# A nanobody against the strand edge and helical face of a PqqD family protein

This site on a bacterial PqqD family protein posed a mixed chemical problem. A strand offered backbone groups for hydrogen bonding, while the neighbouring helices placed hydrophobic side chains close to several carboxylates. A binder had to cover the nonpolar surface without leaving the polar groups buried and unpaired.

Every structure and every effect on binding described here came from computational prediction, and none was measured.

Target sequence: MKAQEAVVFTDLDDGSAVLLHLDNKFYYSLNESGSFMWQLIEKNDGAMSKEKLVEALCEQFDVSPDQAQSDVSEFIEDLTREGLISVKSDS

Starting nanobody (VHH) sequence: QVQLVESGGGLVRTGGSLRLSCAASGSTSGYLIFKWYRQAPGLQREWIATIFSWILTSYASSVEGRFTGSRENEETVYLYLNNLEPEDTAVYYCEVLVVEENVTYWGQGTQVTVSS

In silico complex, binder last:
Amino acid sequence: MKAQEAVVFTDLDDGSAVLLHLDNKFYYSLNESGSFMWQLIEKNDGAMSKEKLVEALCEQFDVSPDQAQSDVSEFIEDLTREGLISVKSDS
Amino acid sequence: QVQLVESGGGLVRTGGSLRLSCAASGSTSGYLIFKWYRQAPGLQREWIATIFSWILTSYASSVEGRFTGSRENEETVYLYLNNLEPEDTAVYYCEVLVVEENVTYWGQGTQVTVSS
């Protein structure tokens, strides 16, 4: 999955973040776990998977694997629906 | 069956603030995504915010960071309206998507009126 180029990430002091979609001018508020996951997706430029996000979330936060699976699935689906990431080929 | 109740609307002066709430009731389970819309007289209904989970909330550019959505619990969300202007005058509607069922429900709306 790959972050869209028109999306600007701004890290906040409390561990949360904001995304701004420059084309449609929508902005998105992320909590600490959302910011963490977004940064992993952005850093890995198409190489990140749901399974790896679940593992990373469980290591970084005190969350069960089942809860992490649900949270990651919902987050990725929401990001895809909003056009903030693409889940297709890297080309 | 899900029913939505919006509240918190009213008359406020320019520059003022309001807190809208949306509460889902009935047999609800699973992931609920809440959206806020508004409709000014003579205009089409406009999306203004989506409250996904505690992780993610989105906003239309028209509200320019003046509005903040938050989730109180699995069935209740708020929309904080700050620095209100007369152009924000509208009926504000809440929509809930029951993700597991892929079905949406709408509230009756709450009137927000911003005076100069």

Residues are numbered sequentially along each chain, not by an antibody scheme. In the starting model, CDR2 ran alongside the target strand, with binder I55, T57 and Y59 hydrogen bonded, backbone to backbone, to target N31, S29 and Y27, respectively. Binder Y31 in CDR1 and F52 in CDR2 faced an acidic helix, and framework W47 rested against target F26. Each design was compared with the reference, meaning the best design up to that point.

## CDR2 along the target strand

The CDR2 pair L56P/Y59F was predicted to be deleterious. In the reference, binder L56 lay against target Y28 and L30, and binder Y59 against target Y27. The variant could not be placed with confidence, so its contacts were unknown. Proline lacks an amide hydrogen and restricts the backbone, which may have distorted the paired strand, but its effect was not separated from the loss of the tyrosine hydroxyl.

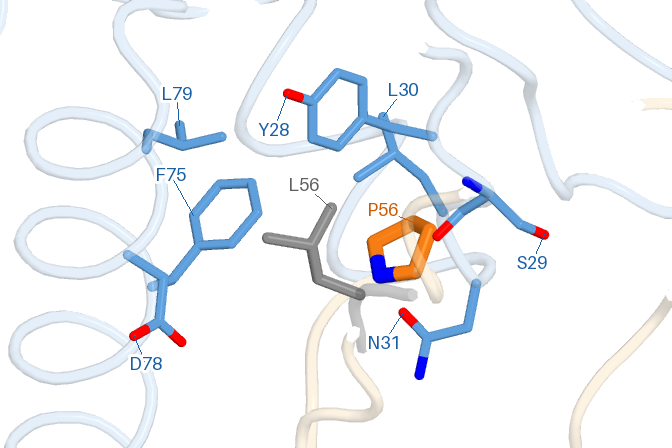
L56P is overlaid on the earlier pose near target Y28, L30, F75 and L79, with the old side chain in gray, the new one in orange and target residues in blue. The close-ups each come from a single predicted structure, whose polar contacts are dashed; only those that persist from model to model count as bonds in the text.

With L56I/S58N, the modelled interface deteriorated. Both original binder residues had touched target Y28, and no reliable pose showed what their replacements did. Isoleucine moves the branch point next to the backbone, and asparagine is bulkier than serine. Either could have disturbed the fit around that ring.

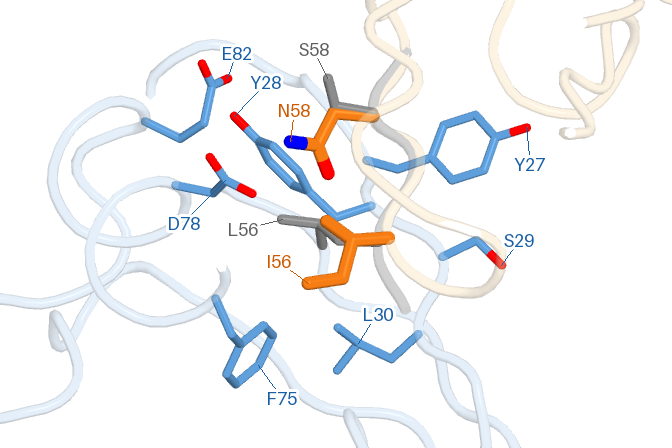
L56I/S58N is laid onto the earlier pose beside target Y27, Y28, S29 and L30.

L56M was predicted to boost binding and became the reference. Methionine kept the contacts with target Y28 and L30 and also reached D78 and L79 on the helix, while binder F52 gained a contact with target Y28. A longer, unbranched and flexible side chain probably filled the space between strand and helix better than leucine had.

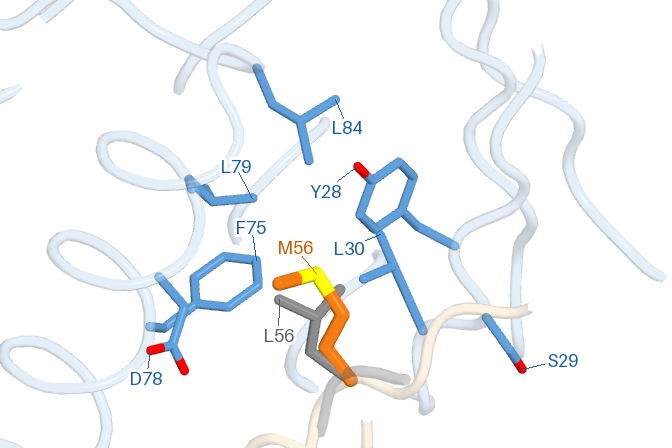
L56M is shown among target Y28, L30, D78 and L79.

## CDR1 at the acidic helix

Y31S, in CDR1, was inferior by the score. The tyrosine had leaned on target E74 and D78 and hydrogen bonded to D78, whereas serine only grazed E74. Although serine also carries a hydroxyl, it was apparently too short to deliver it to the carboxylate.

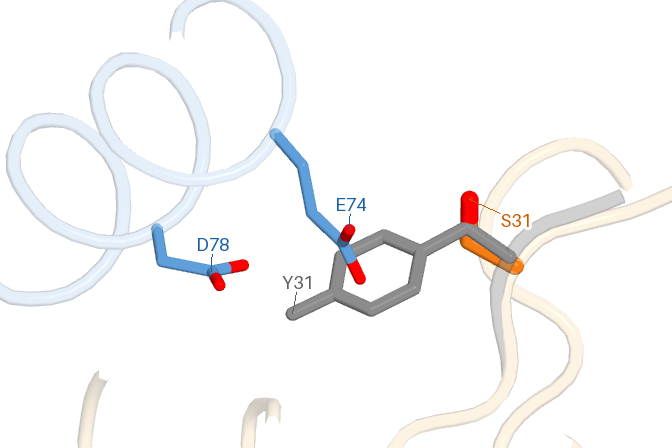
Y31S is shown opposite target E74 and D78.

## The CDR2 backbone pairing and its flanking side chains

I55G/Y59Q was predicted to diminish binding sharply. Binder I55 had nestled against target N31, D71 and F75, and both substituted positions had paired with the target backbone. The model gave no dependable arrangement for the variant. Glycine removes a hydrophobic side chain and loosens the backbone, while glutamine replaces an aromatic ring, and the loss could not be apportioned between them.

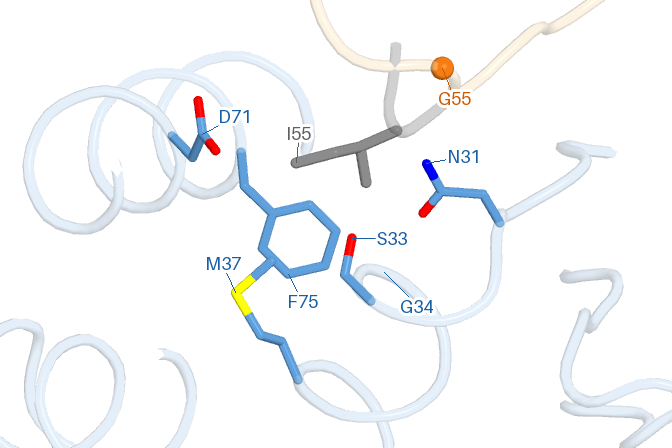
I55G is shown with target N31, M37, D71 and F75.

The T57D design was expected to be a much weaker binder. Binder T57 had sat in the middle of the paired segment, bonded through its backbone to target S29, and the aspartate variant had no trustworthy pose. Threonine is β-branched and favors extended strands, whereas aspartate does not, so the substitution may have undermined the conformation needed for pairing.

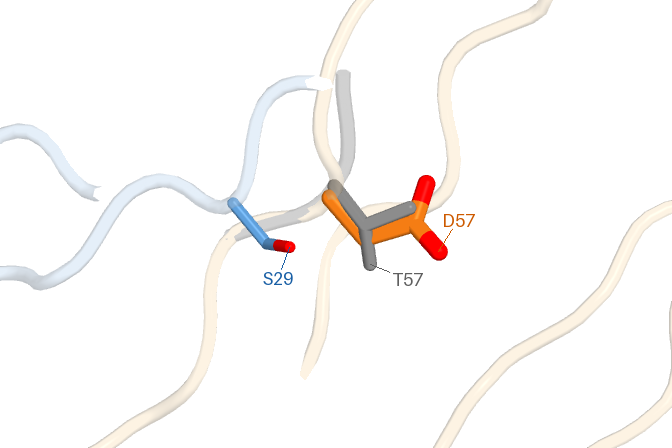
T57D is superimposed on the earlier pose next to target S29.

S58R made the modelled interface deteriorate. Where serine had touched target Y28, arginine also reached F26 and formed a salt bridge with E82. However, binder W47 lost its contact with target F26, and binder F52 lost its contact with target Y28. The long side chain seemed to gain its interactions at the expense of existing aromatic packing.

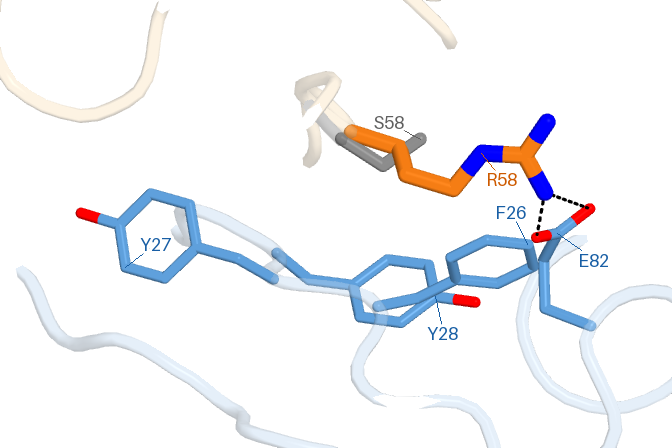
S58R is shown with target F26, Y27, Y28 and E82.

At the same position, S58L was predicted to be deleterious. Leucine spread across target F26, Y27 and Y28, and binder Y59 gained a contact with target Y27. These added contacts did not explain the result, although the arginine and leucine designs together suggested that bulk was unwelcome here.

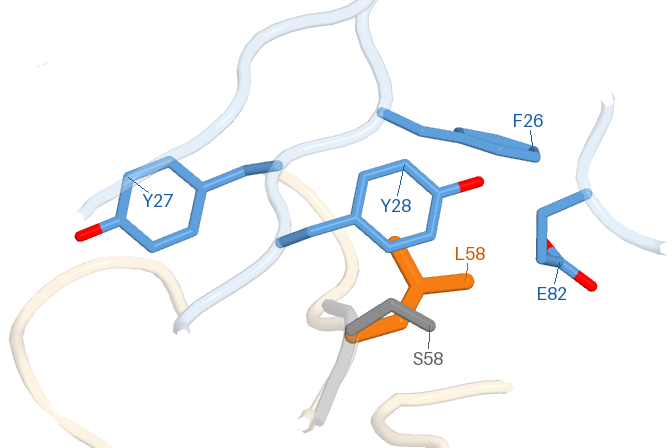
S58L is shown beside target F26, Y27, Y28 and E82.

S53A/I55T, both in CDR2, was far inferior by the score. Binder S53 had only brushed target E74 and D78, while I55 had been seated against target N31, D71 and F75. The variant's placement was uncertain. Putting a smaller, polar threonine beside target F75 was a plausible cause, but a role for the lost serine hydroxyl could not be excluded.

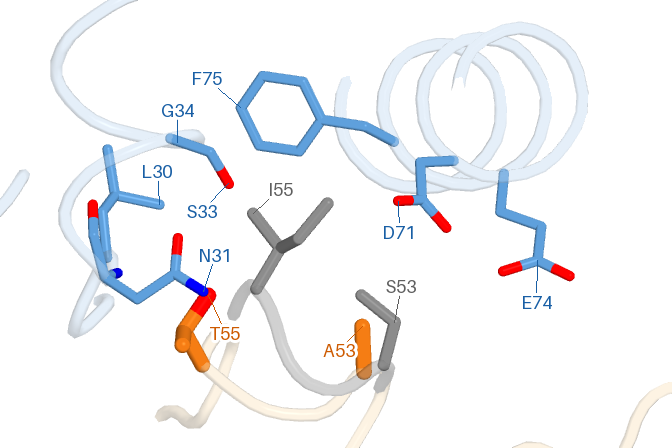
S53A/I55T is overlaid on the earlier pose near target N31, D71, E74 and F75.

After T57N, the modelled interface deteriorated severely. With no credible pose, the fate of the backbone bond to target S29 was unknown. Asparagine resembles aspartate but is neutral, so negative charge alone could not account for both results at this position. Loss of threonine's shape and strand preference fitted both.

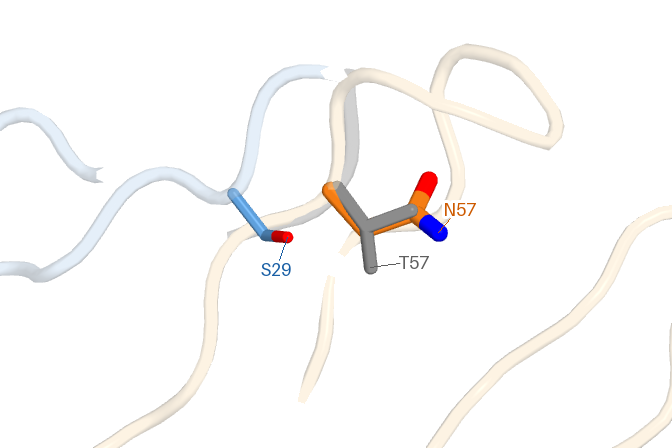
T57N is laid onto the earlier pose beside target S29.

I55L was predicted to be strongly deleterious. The isoleucine contacts with target N31, D71 and F75 had no counterpart to inspect, because the variant was not reliably positioned. Leucine has the same size and similar hydrophobicity, which suggested that the location of the branch mattered, for packing, backbone conformation or both.

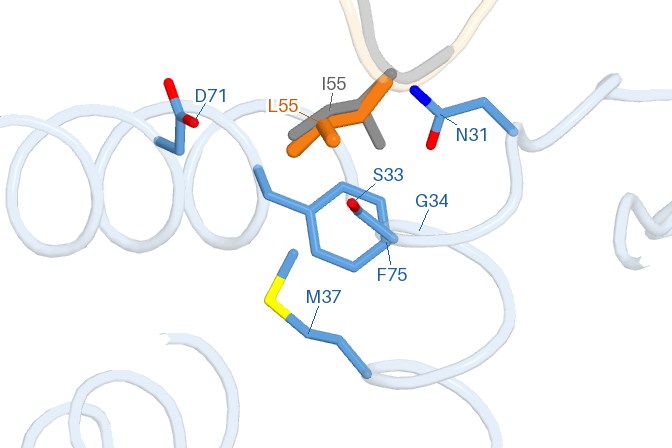
I55L is shown among target N31, G34, M37, D71 and F75.

With S58G, the modelled interface improved, and the substitution joined L56M in the reference. Glycine made only glancing contact with target Y27 and Y28, but binder Y59 now lay against target Y27, and the backbone of framework G65 hydrogen bonded to that same residue. Removing the side chain may have let the neighbouring surfaces settle together, consistent with the poorer predictions for arginine and leucine.

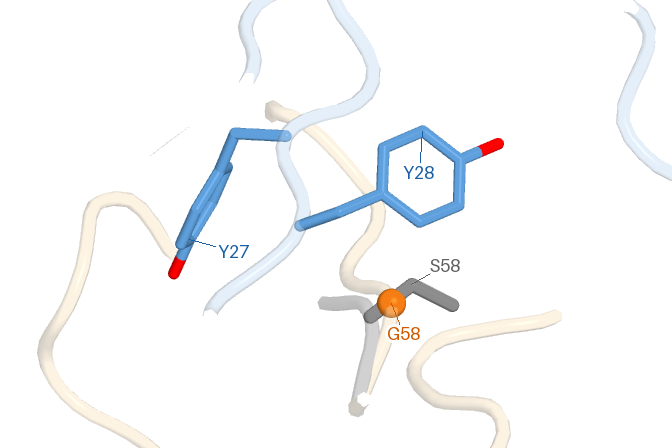
S58G is shown next to target Y27 and Y28.

T57N, repeated on the reference that now carried G58, was predicted to diminish binding greatly. This time a pose was available, and asparagine kept the backbone hydrogen bond to target S29. The contacts therefore offered no explanation, and a conformational preference for threonine remained an inference.

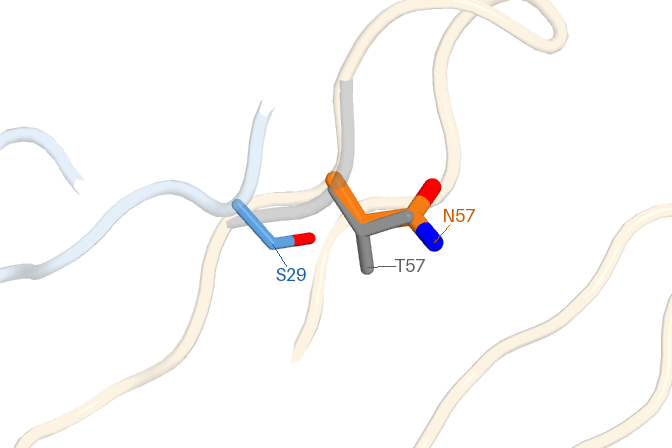
T57N is shown alongside target S29.

## The CDR2 tip between the helices

The I55H design was expected to be a far weaker binder. Histidine preserved the backbone bond to target N31 and the contacts with D71 and F75. It also reached target M37 and hydrogen bonded to S33 and D71, but no longer packed against N31. The new polar bonds probably did not repay the cost of desolvating an imidazole and fitting a flat ring where a branched aliphatic group had been.

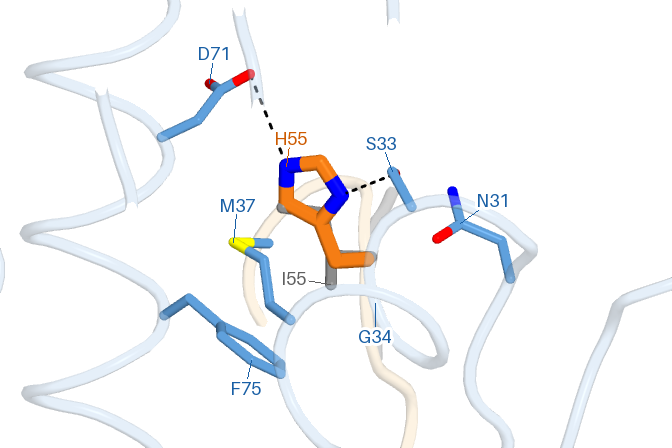
I55H is shown with target N31, S33, M37, D71 and F75.

I55V was inferior by the score, though less severely than the leucine and histidine designs had been. Valine retained the backbone bond and still touched target N31 and F75, but lost D71. Keeping the β-branch appeared to preserve part of the fit, with isoleucine's extra carbon needed to complete it.

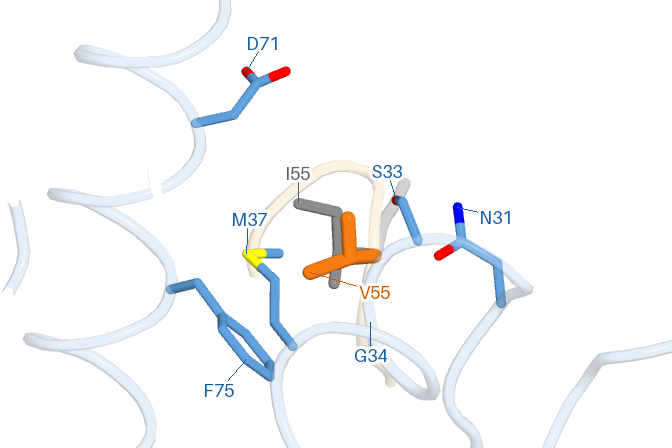
I55V is shown near target N31, D71 and F75.

## CDR1 and CDR2 across the helical face

Y31R/W54F was predicted to be beneficial, and both substitutions were carried forward. In place of tyrosine's hydrogen bond to target D78, binder R31 formed salt bridges with target E74, E77 and D78, although it also approached the like charge of target R81. In CDR2, F54 kept the backbone hydrogen bond to target N31 that W54 had made. A long cationic side chain plausibly suited carboxylates that serine had hardly reached, but neither substitution was tested alone, so the gain belonged to the pair.

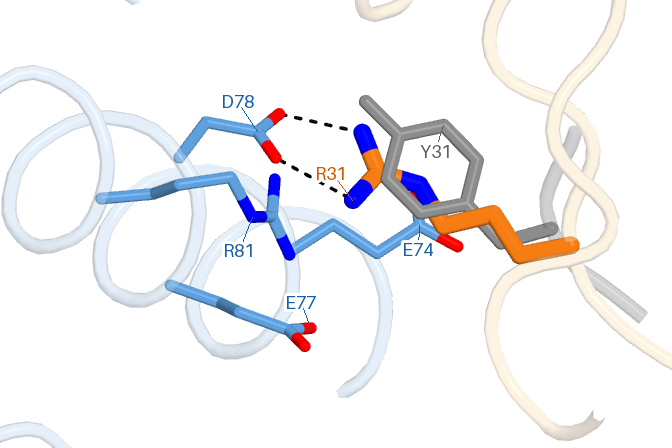
Y31R is shown facing target E74, E77, D78 and R81.

F52Y/I55S caused the modelled interface to deteriorate markedly, and the reference was kept. Binder Y52 gained a hydrogen bond to target E82 and a contact with R81, but lost target Y28. Binder S55 kept the backbone pairing and touched target F75, while giving up the packing against N31 and D71. Framework E64 also lost its contact with target Y27. The other results at position 55 made serine a likely contributor, leaving the effect of F52Y unresolved.

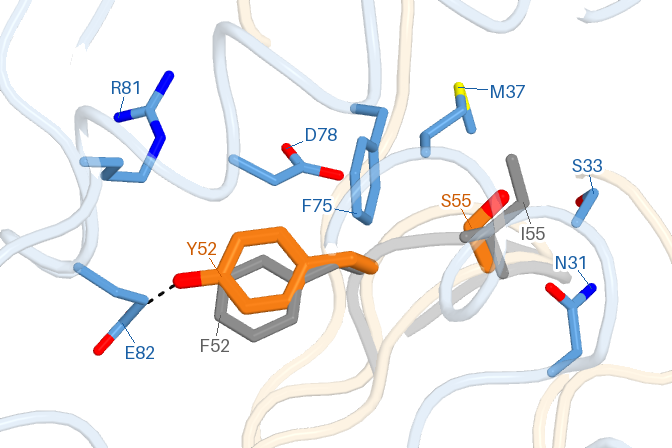
F52Y/I55S is shown with target N31, F75, D78, R81 and E82.

## The whole interface

The best design was Y31R/W54F/L56M/S58G. It was far superior to the starting nanobody by the score, and its interface was predicted with confidence.

Final sequence: QVQLVESGGGLVRTGGSLRLSCAASGSTSGRLIFKWYRQAPGLQREWIATIFSFIMTGYASSVEGRFTGSRENEETVYLYLNNLEPEDTAVYYCEVLVVEENVTYWGQGTQVTVSS

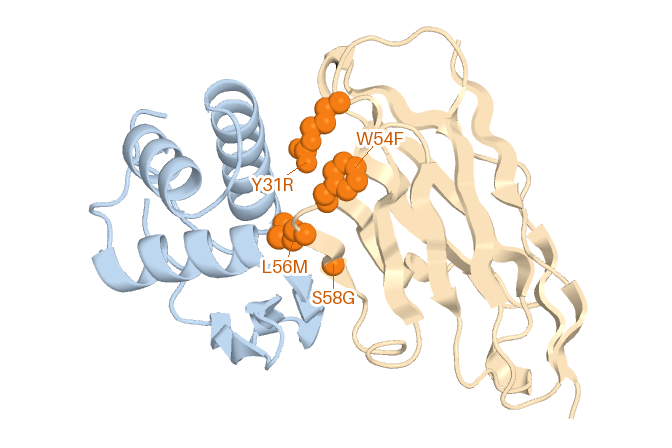
The final complex is shown with the target in pale blue, the binder in pale orange and the Y31R/W54F/L56M/S58G positions as orange spheres.

The predictions favored a binder whose CDR2 pairs with the target backbone through positions 55, 57 and 59. Within that segment they favored isoleucine at 55 against target F75, a flexible hydrophobic methionine at 56 spanning strand and helix, threonine at 57 and glycine at 58. Aromatic binder residues W47, F52 and Y59 covered target F26, Y28 and Y27, respectively, though none was varied alone. At binder position 31, the preference was for a long hydrogen bond donor able to reach the acidic helix, with arginine doing best in the company of F54.

The predictions argued against reshaping or shortening I55 or making it polar, against aspartate or asparagine at 57, against bulk at 58 and against serine at 31. Added salt bridges and hydrogen bonds were not sufficient in themselves: along CDR2, the favored side chains were those whose shapes appeared to suit the backbone pairing and the packing around it.